Q: The target is a putative pre-16S rRNA nuclease from a Planctomycetaceae bacterium.

Target sequence: MAGIPLEFSRREVHVNPGSTSGRIAGIDFGTVRIGIAVSDPRQTIASPYENYTRKDPAQDARRFQRLVSEEEIVQFVVGLPIHLDGNESAKSLEARDFGKWLEQQTGIPVDYHDERFTSVEAENQLLAVDMSRAKRKQRLDMLAAQLLLAAYLESRRDGRHPGSLDGDA

Starting minibinder: QKKKKWEKLQKKMEKMLEKLREVLKSAKNLKDMLKAFIDFLSKNFGEKMTKEIIAVVEKVGKKLKSESEANIFYQFVLNYALLN

Predicted starting complex, target first:
Amino acid sequence: MAGIPLEFSRREVHVNPGSTSGRIAGIDFGTVRIGIAVSDPRQTIASPYENYTRKDPAQDARRFQRLVSEEEIVQFVVGLPIHLDGNESAKSLEARDFGKWLEQQTGIPVDYHDERFTSVEAENQLLAVDMSRAKRKQRLDMLAAQLLLAAYLESRRDGRHPGSLDGDA
Amino acid sequence: QKKKKWEKLQKKMEKMLEKLREVLKSAKNLKDMLKAFIDFLSKNFGEKMTKEIIAVVEKVGKKLKSESEANIFYQFVLNYALLN
């Protein structure tokens, strides 16, 4: 592999063409509701999108297929609620199973993001600020998805610098 | 209808983030960034909203360890404020 550096000529350019790469959707998985956030097409910011109440699998599949087509989703990121000690929770395993199902139903690649070290304290503290109103509770799932997606986008920028990819520079 | 509302909210967030980036550009460290962000909240949102969240923003903001963490947290707070 001493020839052409794979990182410069490869799938990154092929998969993510310029400013028209499409949106990334962040998924805060839950058994009853799923929080959804989407990025802008350049994948630089994360915005809350929807709290989706789960239905049967066929209806859920149609909803996510429609999300992909309407918003031009090119990638999903599913949050993993891993225990602080690093062990997988039952909920984390369910999130992985959902991600596999989501990829099968949409054909869109799914990545996973460890939620242990994001702003979980901020989310919990904002929940304590008189957030009992139903309207605010409904928005919290999509805010959790936004937080997850923002953390994912930040981690991609840090992990893609030339040194970490063994580029020529 | 929902798509048009969401697109307006996303554009508003983009504008707010650009304003915030300009304000934070001159900050020399995470402490100054927090001060600038709190001032930004006070100027751009109502007194009631700011009072509801300021203590949490200060508490979490003092624990931030990097600009990446600050970017994630401040973006989250802005989205919270805009939805409420």
């Amino acid at each position: 592999m001493a020839g052409i550096p794979l990182e410069f000529s490869r799938r990154e350019v092929h998969v993510n063409p310029g400013s028209t790469s499409g949106r990334i959707a962040g998924i805060d998985f839950g058994t009853v509701r799923i929080g959804i956030a989407v990025s802008d097409p350049r994948q630089t910011i994360a915005s809350p999108y929807e709290n989706y109440t789960r239905k049967d699998p066929a209806q859920d599949a149609r909803r996510f297929q429609r999300l992909v087509s309407e918003e031009e989703i090119v990638q999903f990121v599913v949050g993993l609620p891993i225990h602080l000690d690093g062990n997988e929770s039952a909920k984390s395993l369910e999130a992985r199973d959902f991600g596999k199902w989501l990829e099968q139903q949409t054909g869109i690649p799914v990545d996973y993001h460890d939620e242990r070290f994001t702003s979980v304290e901020a989310e919990n503290q904002l929940l304590a600020v008189d957030m009992s109103r139903a309207k605010r509770k409904q928005r919290l799932d999509m805010l959790a998805a936004q937080l997850l997606l923002a953390a994912y986008l930040e981690s991609r920028r840090d992990g893609r610098h030339p040194g970490s990819l063994d580029g020529d520079a | 209808q929902k798509k048009k509302k969401w697109e307006k909210l996303q554009k508003k967030m983009e504008k707010m983030l650009e304003k915030l980036r300009e304000v934070l550009k001159s900050a020399k460290n995470l402490k100054d960034m927090l001060k600038a962000f709190i001032d930004f909240l006070s100027k751009n949102f109502g007194e009631k909203m700011t009072k509801e969240i300021i203590a949490v923003v200060e508490k979490v903001g003092k624990k931030l360890k990097s600009e990446s963490e600050a970017n994630i947290f401040y973006q989250f707070v802005l989205n919270y404020a805009l939805l409420n």

A: Every structure and every change in binding here is a computed prediction, unconfirmed by measurement.

Q: The first design is Glu7Lys/Gln10Phe, in the binder's first helix. Glu7 has no steady contact, while Gln10 hydrogen-bonds to the target's Arg23 and rests on Ser47. Does this compromise predicted binding?

A: No, it's a predicted improvement, and this design becomes the parent. The pose shifts, Lys7 forms a salt bridge with the target's Glu71, and Phe10 lies against its Val38, Ser47 and Tyr49. Either the complementary charge or the broad aromatic face could be responsible.

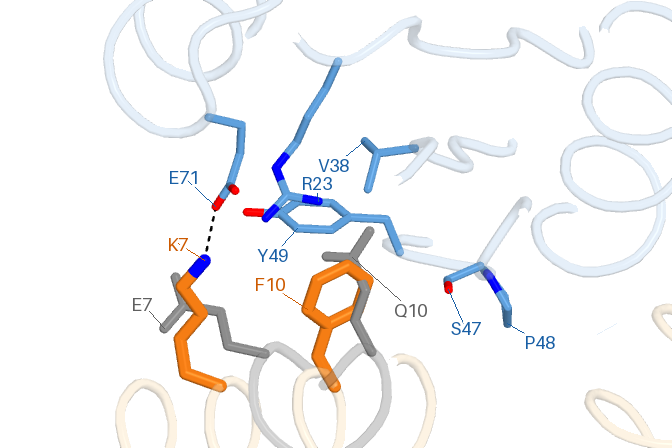
Glu7Lys/Gln10Phe near the target's Val38, Ser47, Tyr49 and Glu71, with the old binder laid onto the new pose, old side chains gray, new ones orange and target residues blue. In every panel, a dashed line is a polar contact in that particular model; the text follows the consensus of the predictions, so the two can differ.

Q: Next is Met13Glu/Leu17Val/Leu30Lys/Ile72Met. On the target, Met13 touches Pro48, Leu17 touches Ile45 and Ser47, and Ile72 meets Ala150, Ala151 and Glu154. Leu30 has no lasting contact. Is modelled binding impaired?

A: Yes, severely. Glu13 hydrogen-bonds to the target's Ser47, Val17 keeps only Ile45, and Met72 trades Glu154 for Leu147. Lys30 makes no steady contact. Charges replacing hydrophobic side chains may be costly, but no substitution is isolated.

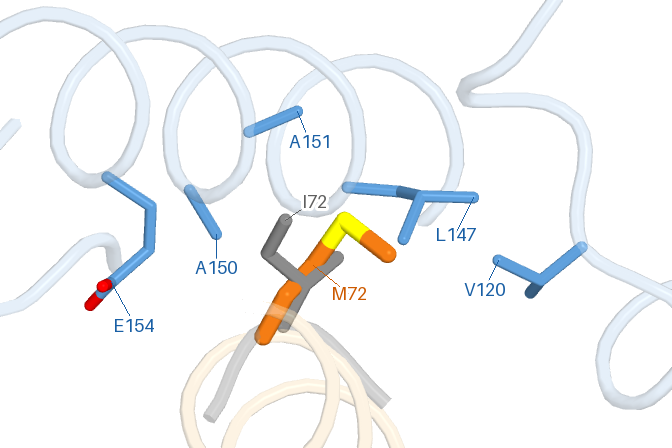
Ile72Met beside the target's Leu147, Ala150, Ala151 and Glu154.

Q: In Trp6Leu/Lys7Phe/Leu17Ile/Lys25Arg, Trp6 starts out against the target's Tyr49, hydrogen-bonded to its backbone. Lys7 pairs with the target's Glu71, Leu17 touches its Ile45 and Ser47, and Lys25 has no regular partner. Is this a predicted improvement or a regression?

A: A large regression, with no reliable placement of the binder. Leucine lacks tryptophan's hydrogen-bond donor and phenylalanine cannot form a salt bridge, so both are plausible causes.

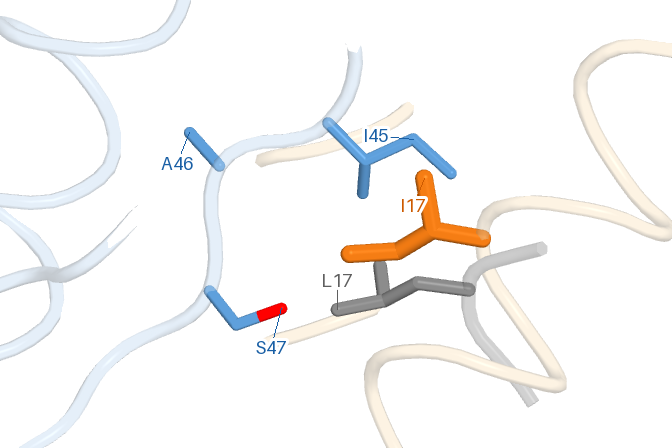
Leu17Ile with the target's Ile45, Ala46 and Ser47.

Q: I'm considering ordering Glu14Asp/Arg21Glu/Phe76Tyr/Val77Ile. On the target, Glu14 pairs with Arg23, and Arg21 pairs with Glu154 while lying on Thr44 and Ile45. Phe76 sits among Glu123, Leu126, Leu143 and Leu147, and Val77 grazes Leu126. Should I expect better or worse binding?

A: Far worse, and the predicted pose is uncertain. Glu21 might repel the target's Glu154, and Tyr76 would bring a hydroxyl into a largely hydrophobic site.

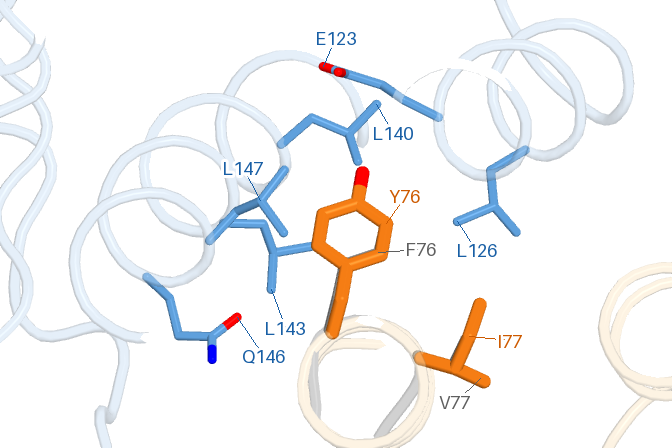
Phe76Tyr/Val77Ile near the target's Glu123, Leu126, Leu143 and Leu147.

Q: Trp6Leu/Arg21Leu/Glu67Thr/Phe73Met again changes the binder residues facing the target's Tyr49 and Glu154. Phe73 rests on the target's Ala122, and Glu67 has no stable contact. Does it disrupt the modelled association?

A: Yes, badly, and no dependable pose emerges. Both designs containing Trp6Leu fare poorly, which suggests the tryptophan matters, though each has other changes.

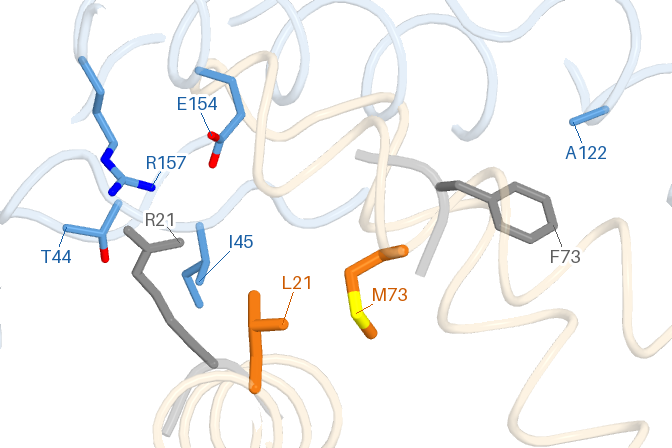
Arg21Leu/Phe73Met laid onto the parent's pose, near the target's Thr44, Ile45, Ala122 and Glu154.

Q: Now take Phe10His/Lys59Gln/Phe73Trp/Val77Phe. On the target, Phe10 covers Val38, Ser47 and Tyr49, Phe73 meets Ala122, and Lys59 and Val77 just brush Gln125 and Leu126, respectively. Is predicted binding compromised?

A: Yes, heavily, leaving the binder's position unresolved. Histidine is more polar than the ring it replaces, and the larger residues at 73 and 77 may crowd the fourth helix.

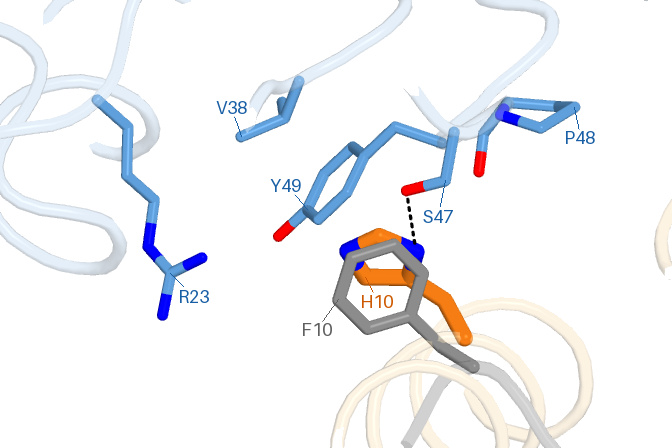
Phe10His beside the target's Val38, Ser47 and Tyr49.

Q: Gln75Arg/Phe76Leu changes neighbors in the fourth helix. Gln75 hydrogen-bonds to the backbone of the target's Ala46, and Phe76 fills the site around its Leu126, Leu143 and Leu147. Does this impair predicted binding?

A: Yes, greatly, and the complex cannot be modelled with confidence. Leucine may fill that site less well than phenylalanine, although the long, charged Arg75 could also be at fault.

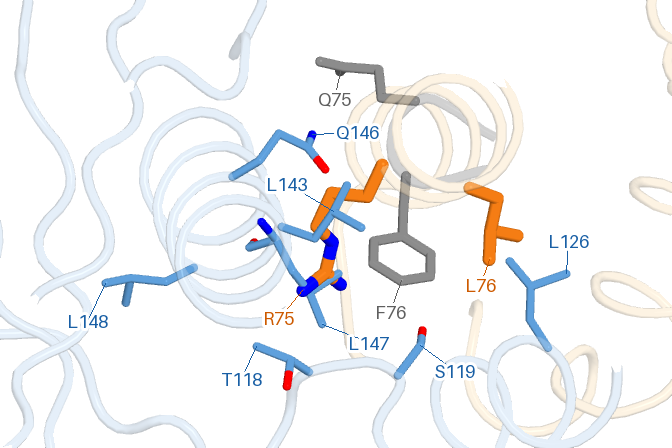
Gln75Arg/Phe76Leu laid onto the parent's pose, near the target's Leu126, Leu143, Gln146 and Leu147.

Q: What about Arg21Tyr alone? Arg21 lies on the target's Thr44 and Ile45 and pairs with its Glu154, but is also close to its positively charged Arg157. Is that an improvement or a regression in predicted binding?

A: An improvement, so this is the new parent. Tyr21 keeps the target's Thr44 and Ile45, and both leans on and hydrogen-bonds to Arg157. Turning a likely repulsion into a favorable contact seems to outweigh the lost salt bridge.

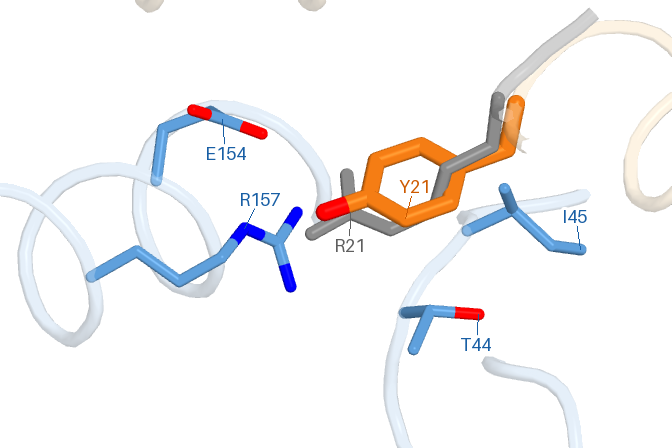
Arg21Tyr among the target's Thr44, Ile45, Glu154 and Arg157.

Q: Suppose I order Lys25Trp/Met33Phe/Lys48Glu/Val56Phe. Of the original residues, only Val56, in the third helix, steadily touches the target, at Leu126. Is it expected to bind better or worse?

A: Much worse, without a trustworthy pose. Phe56 may be too bulky for the interface, or the other substitutions may disturb the binder's own fold.

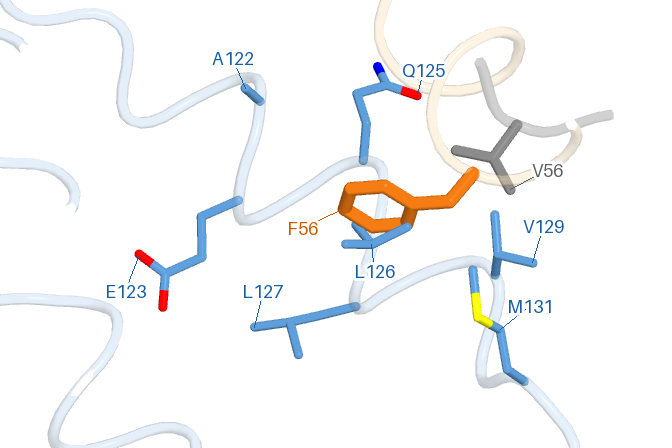
Val56Phe laid onto the parent's pose, near the target's Gln125, Leu126 and Val129.

Q: Phe73Ser is a single substitution where the binder rests on the target's Ala122. Does it disrupt the predicted association?

A: Yes, drastically, and the pose becomes uncertain. That modest contact hardly explains so large a loss, so the ring may also brace the binder's helices. The poor designs with methionine or tryptophan here are consistent with a need for phenylalanine.

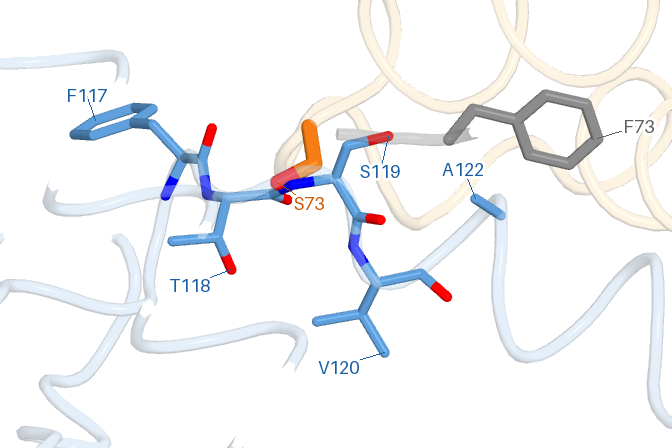
Phe73Ser laid onto the parent's pose, near the target's Thr118, Ser119 and Ala122.

Q: Ile53Val shortens a third-helix residue that has no steady target contact in the parent. Does it compromise modelled binding?

A: No, it roughly matches the parent, which is kept. Val53 touches the target's Leu126, while the binder's Leu83 loses contact with the target's Met142. Either branched hydrophobic residue appears to fit.

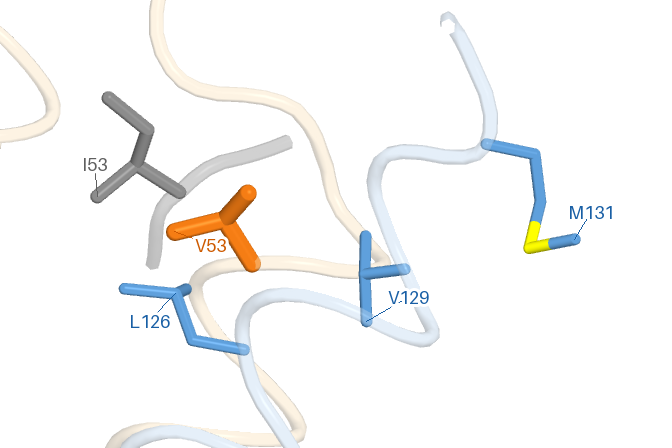
Ile53Val near the target's Leu126, Val129 and Met131.

Q: Then comes Phe76Asp/Leu83Tyr. Phe76 occupies the target's leucine-rich site. Leu83 touches the target's Pro48, Arg139, Met142 and Leu143, and its backbone hydrogen-bonds to Arg139. Is predicted binding impaired?

A: Yes, sharply, and the pose moves. On the target, Asp76 retains only Leu147, while Tyr83 loses Leu143 and the hydrogen bond. The binder's Trp6 also leaves the target's Tyr49. A charge among leucines is probably unfavorable, though Tyr83 may contribute.

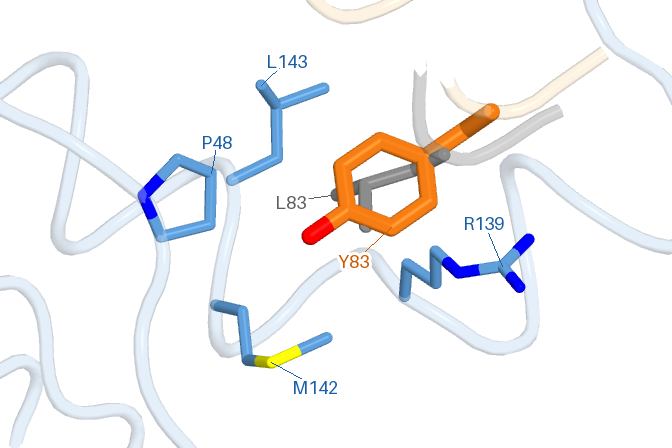
Leu83Tyr beside the target's Pro48, Arg139, Met142 and Leu143.

Q: Consider Leu17Gly/Lys19Glu/Val60Ile/Tyr80Phe. On the target, Leu17 touches Ile45 and Ser47, Val60 meets Gln125, and Tyr80 lies against Leu126, Leu140 and Leu143. Lys19 has no steady partner. Does the prediction show an improvement or a regression?

A: An improvement, and the whole set is carried forward. Ile60 reaches the target's Ala122, Phe80 sits on its Leu126 and Met131, Gly17 only skims its Ile45, and Glu19 stays free. Dropping a hydroxyl among hydrophobic neighbors may help, but the credit cannot be divided. The gain comes despite the binder's Gln75 and Asn79 losing hydrogen bonds to the target's Ala46 backbone.

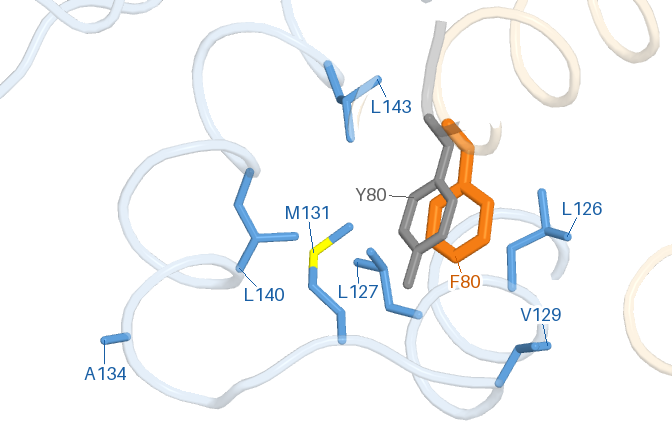
Tyr80Phe among the target's Leu126, Met131, Leu140 and Leu143.

Q: I'm weighing an order for Tyr21Trp/Ser68Asn/Asn71Asp/Asn84Gln. On the target, Tyr21 lies against Thr44, Ile45 and Arg157, Ser68 and Asn71 hydrogen-bond to Glu154, and Ser68 also bonds to Asp158. Asn84 lightly touches Met131 and Arg139. Is expected binding better or worse?

A: Far worse, with no convincing pose. Asp71 would replace a hydrogen-bond donor with a negative charge beside the target's Glu154, a plausible cause, though the bulkier Trp21 could also interfere.

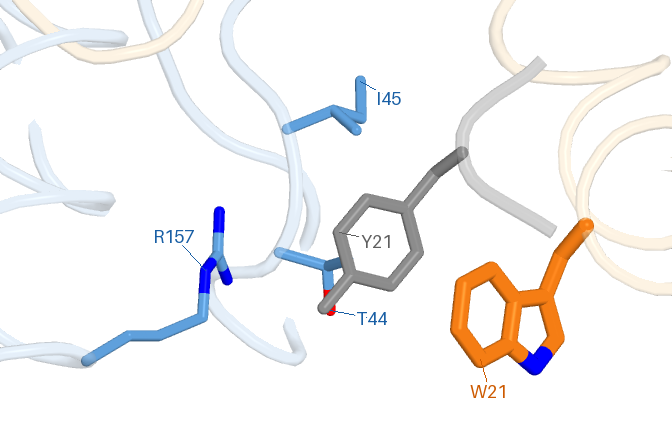
Tyr21Trp laid onto the parent's pose, beside the target's Thr44, Ile45 and Arg157.

Q: How about Met13Gly/Glu14Gln/Glu52Lys/Val77Ala? On the target, Met13 touches Pro48, Glu14 pairs with Arg23 but lies against Asp40, Glu52 meets Val129, and Val77 meets Leu126. Is the predicted association disrupted?

A: No, it is promoted, making this the parent. Gln14 hydrogen-bonds to the target's Arg23 and Ser47 and to the backbone of Val38 and Ser39. Lys52 forms a salt bridge with the target's Asp130, while Gly13 and Ala77 make only glancing contact. A neutral amide both donates and accepts hydrogen bonds, and it avoids repelling the target's Asp40. That may explain the gain, though no substitution is isolated.

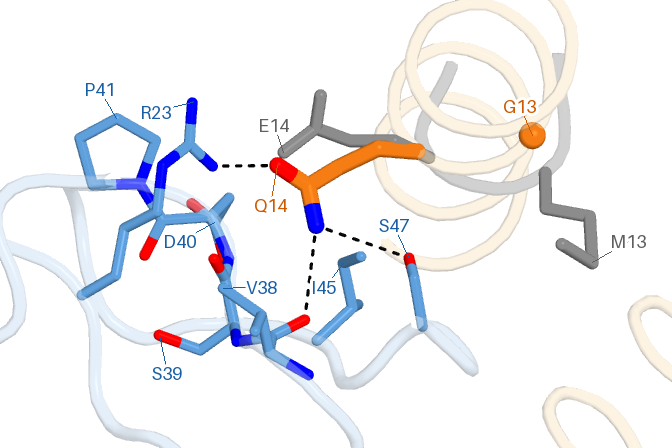
Glu14Gln/Met13Gly near the target's Arg23, Val38, Ser39, Asp40 and Ser47.

Q: In Lys52Ile/Glu69Asp/Ile72Leu/Gln75Phe, the original Lys52 pairs with the target's Asp130, Ile72 touches its Ala151 and Glu154, and Gln75 touches its Ile45. Glu69 has no lasting contact. Does this compromise predicted binding?

A: Yes, it compromises it, so the parent stays. On the target, Ile52 rests on Val129, Leu72 adds Ala150, and Phe75 remains on Ile45. Asp69 stays unengaged. The salt bridge is gone, as are hydrogen bonds from the binder's Trp6 and Gln14 to the target's backbone at Tyr49 and Ser39. The added hydrophobic contact apparently does not compensate.

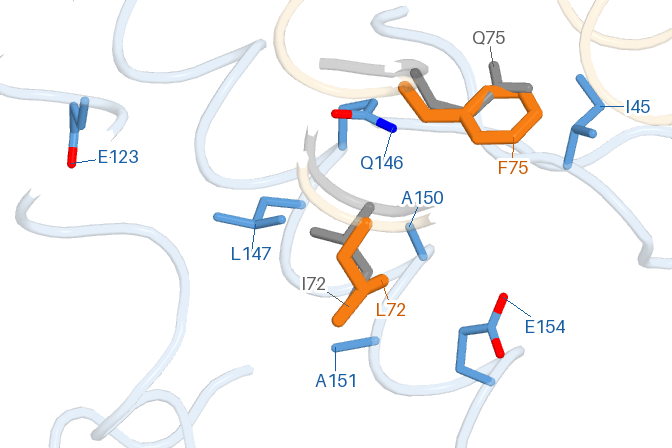
Ile72Leu/Gln75Phe near the target's Ile45, Ala150, Ala151 and Glu154.

Q: Which design comes out best overall?

A: The one combining Glu7Lys/Gln10Phe, Arg21Tyr, Leu17Gly/Lys19Glu/Val60Ile/Tyr80Phe and Met13Gly/Glu14Gln/Glu52Lys/Val77Ala. It is predicted to bind far better than the starting design, with a confidently modelled interface.

Its sequence is: QKKKKWKKLFKKGQKMGEELYEVLKSAKNLKDMLKAFIDFLSKNFGEKMTKKIIAVVEKIGKKLKSESEANIFYQFALNFALLN

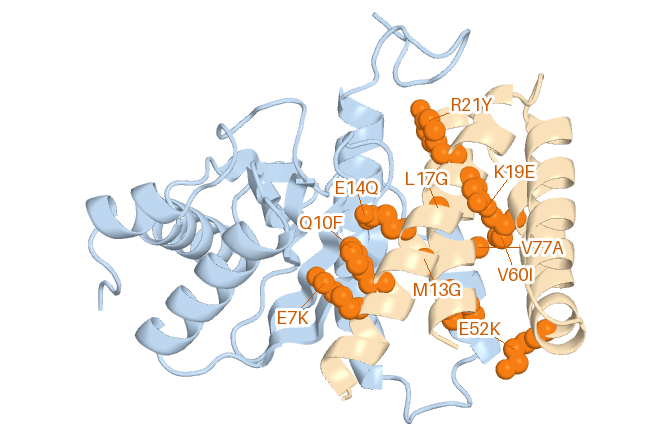
The whole final complex, with the target pale blue, the binder pale orange and side chains that differ from the start as orange spheres.

Q: What does this target want from a binder?

A: In the binder's first helix, the predictions favor aromatic Trp6 and Phe10 around the target's Tyr49, a neutral Gln14 bonding to its Arg23 and nearby backbone, and Tyr21 against its Arg157. Binder positions 13 and 17 tolerate glycine.

In the third and fourth helices, they favor aliphatic residues at 53, 56, 60 and 83 and phenylalanines at 73, 76 and 80, covering the target's surface around Ala122, Leu126, Leu143 and Leu147. At the edges, Lys7 and Lys52 complement the target's Glu71 and Asp130, while neutral Ser68 and Asn71 hydrogen-bond to its Glu154.

The predictions argue against replacing the binder's Phe73, Phe76 or Trp6, adding aromatic bulk at 56 or 77, or putting a negative charge at 21 or 71. Only the effects of Arg21Tyr, Phe73Ser and Ile53Val are isolated, so the remaining preferences are inferred from contacts and combined substitutions.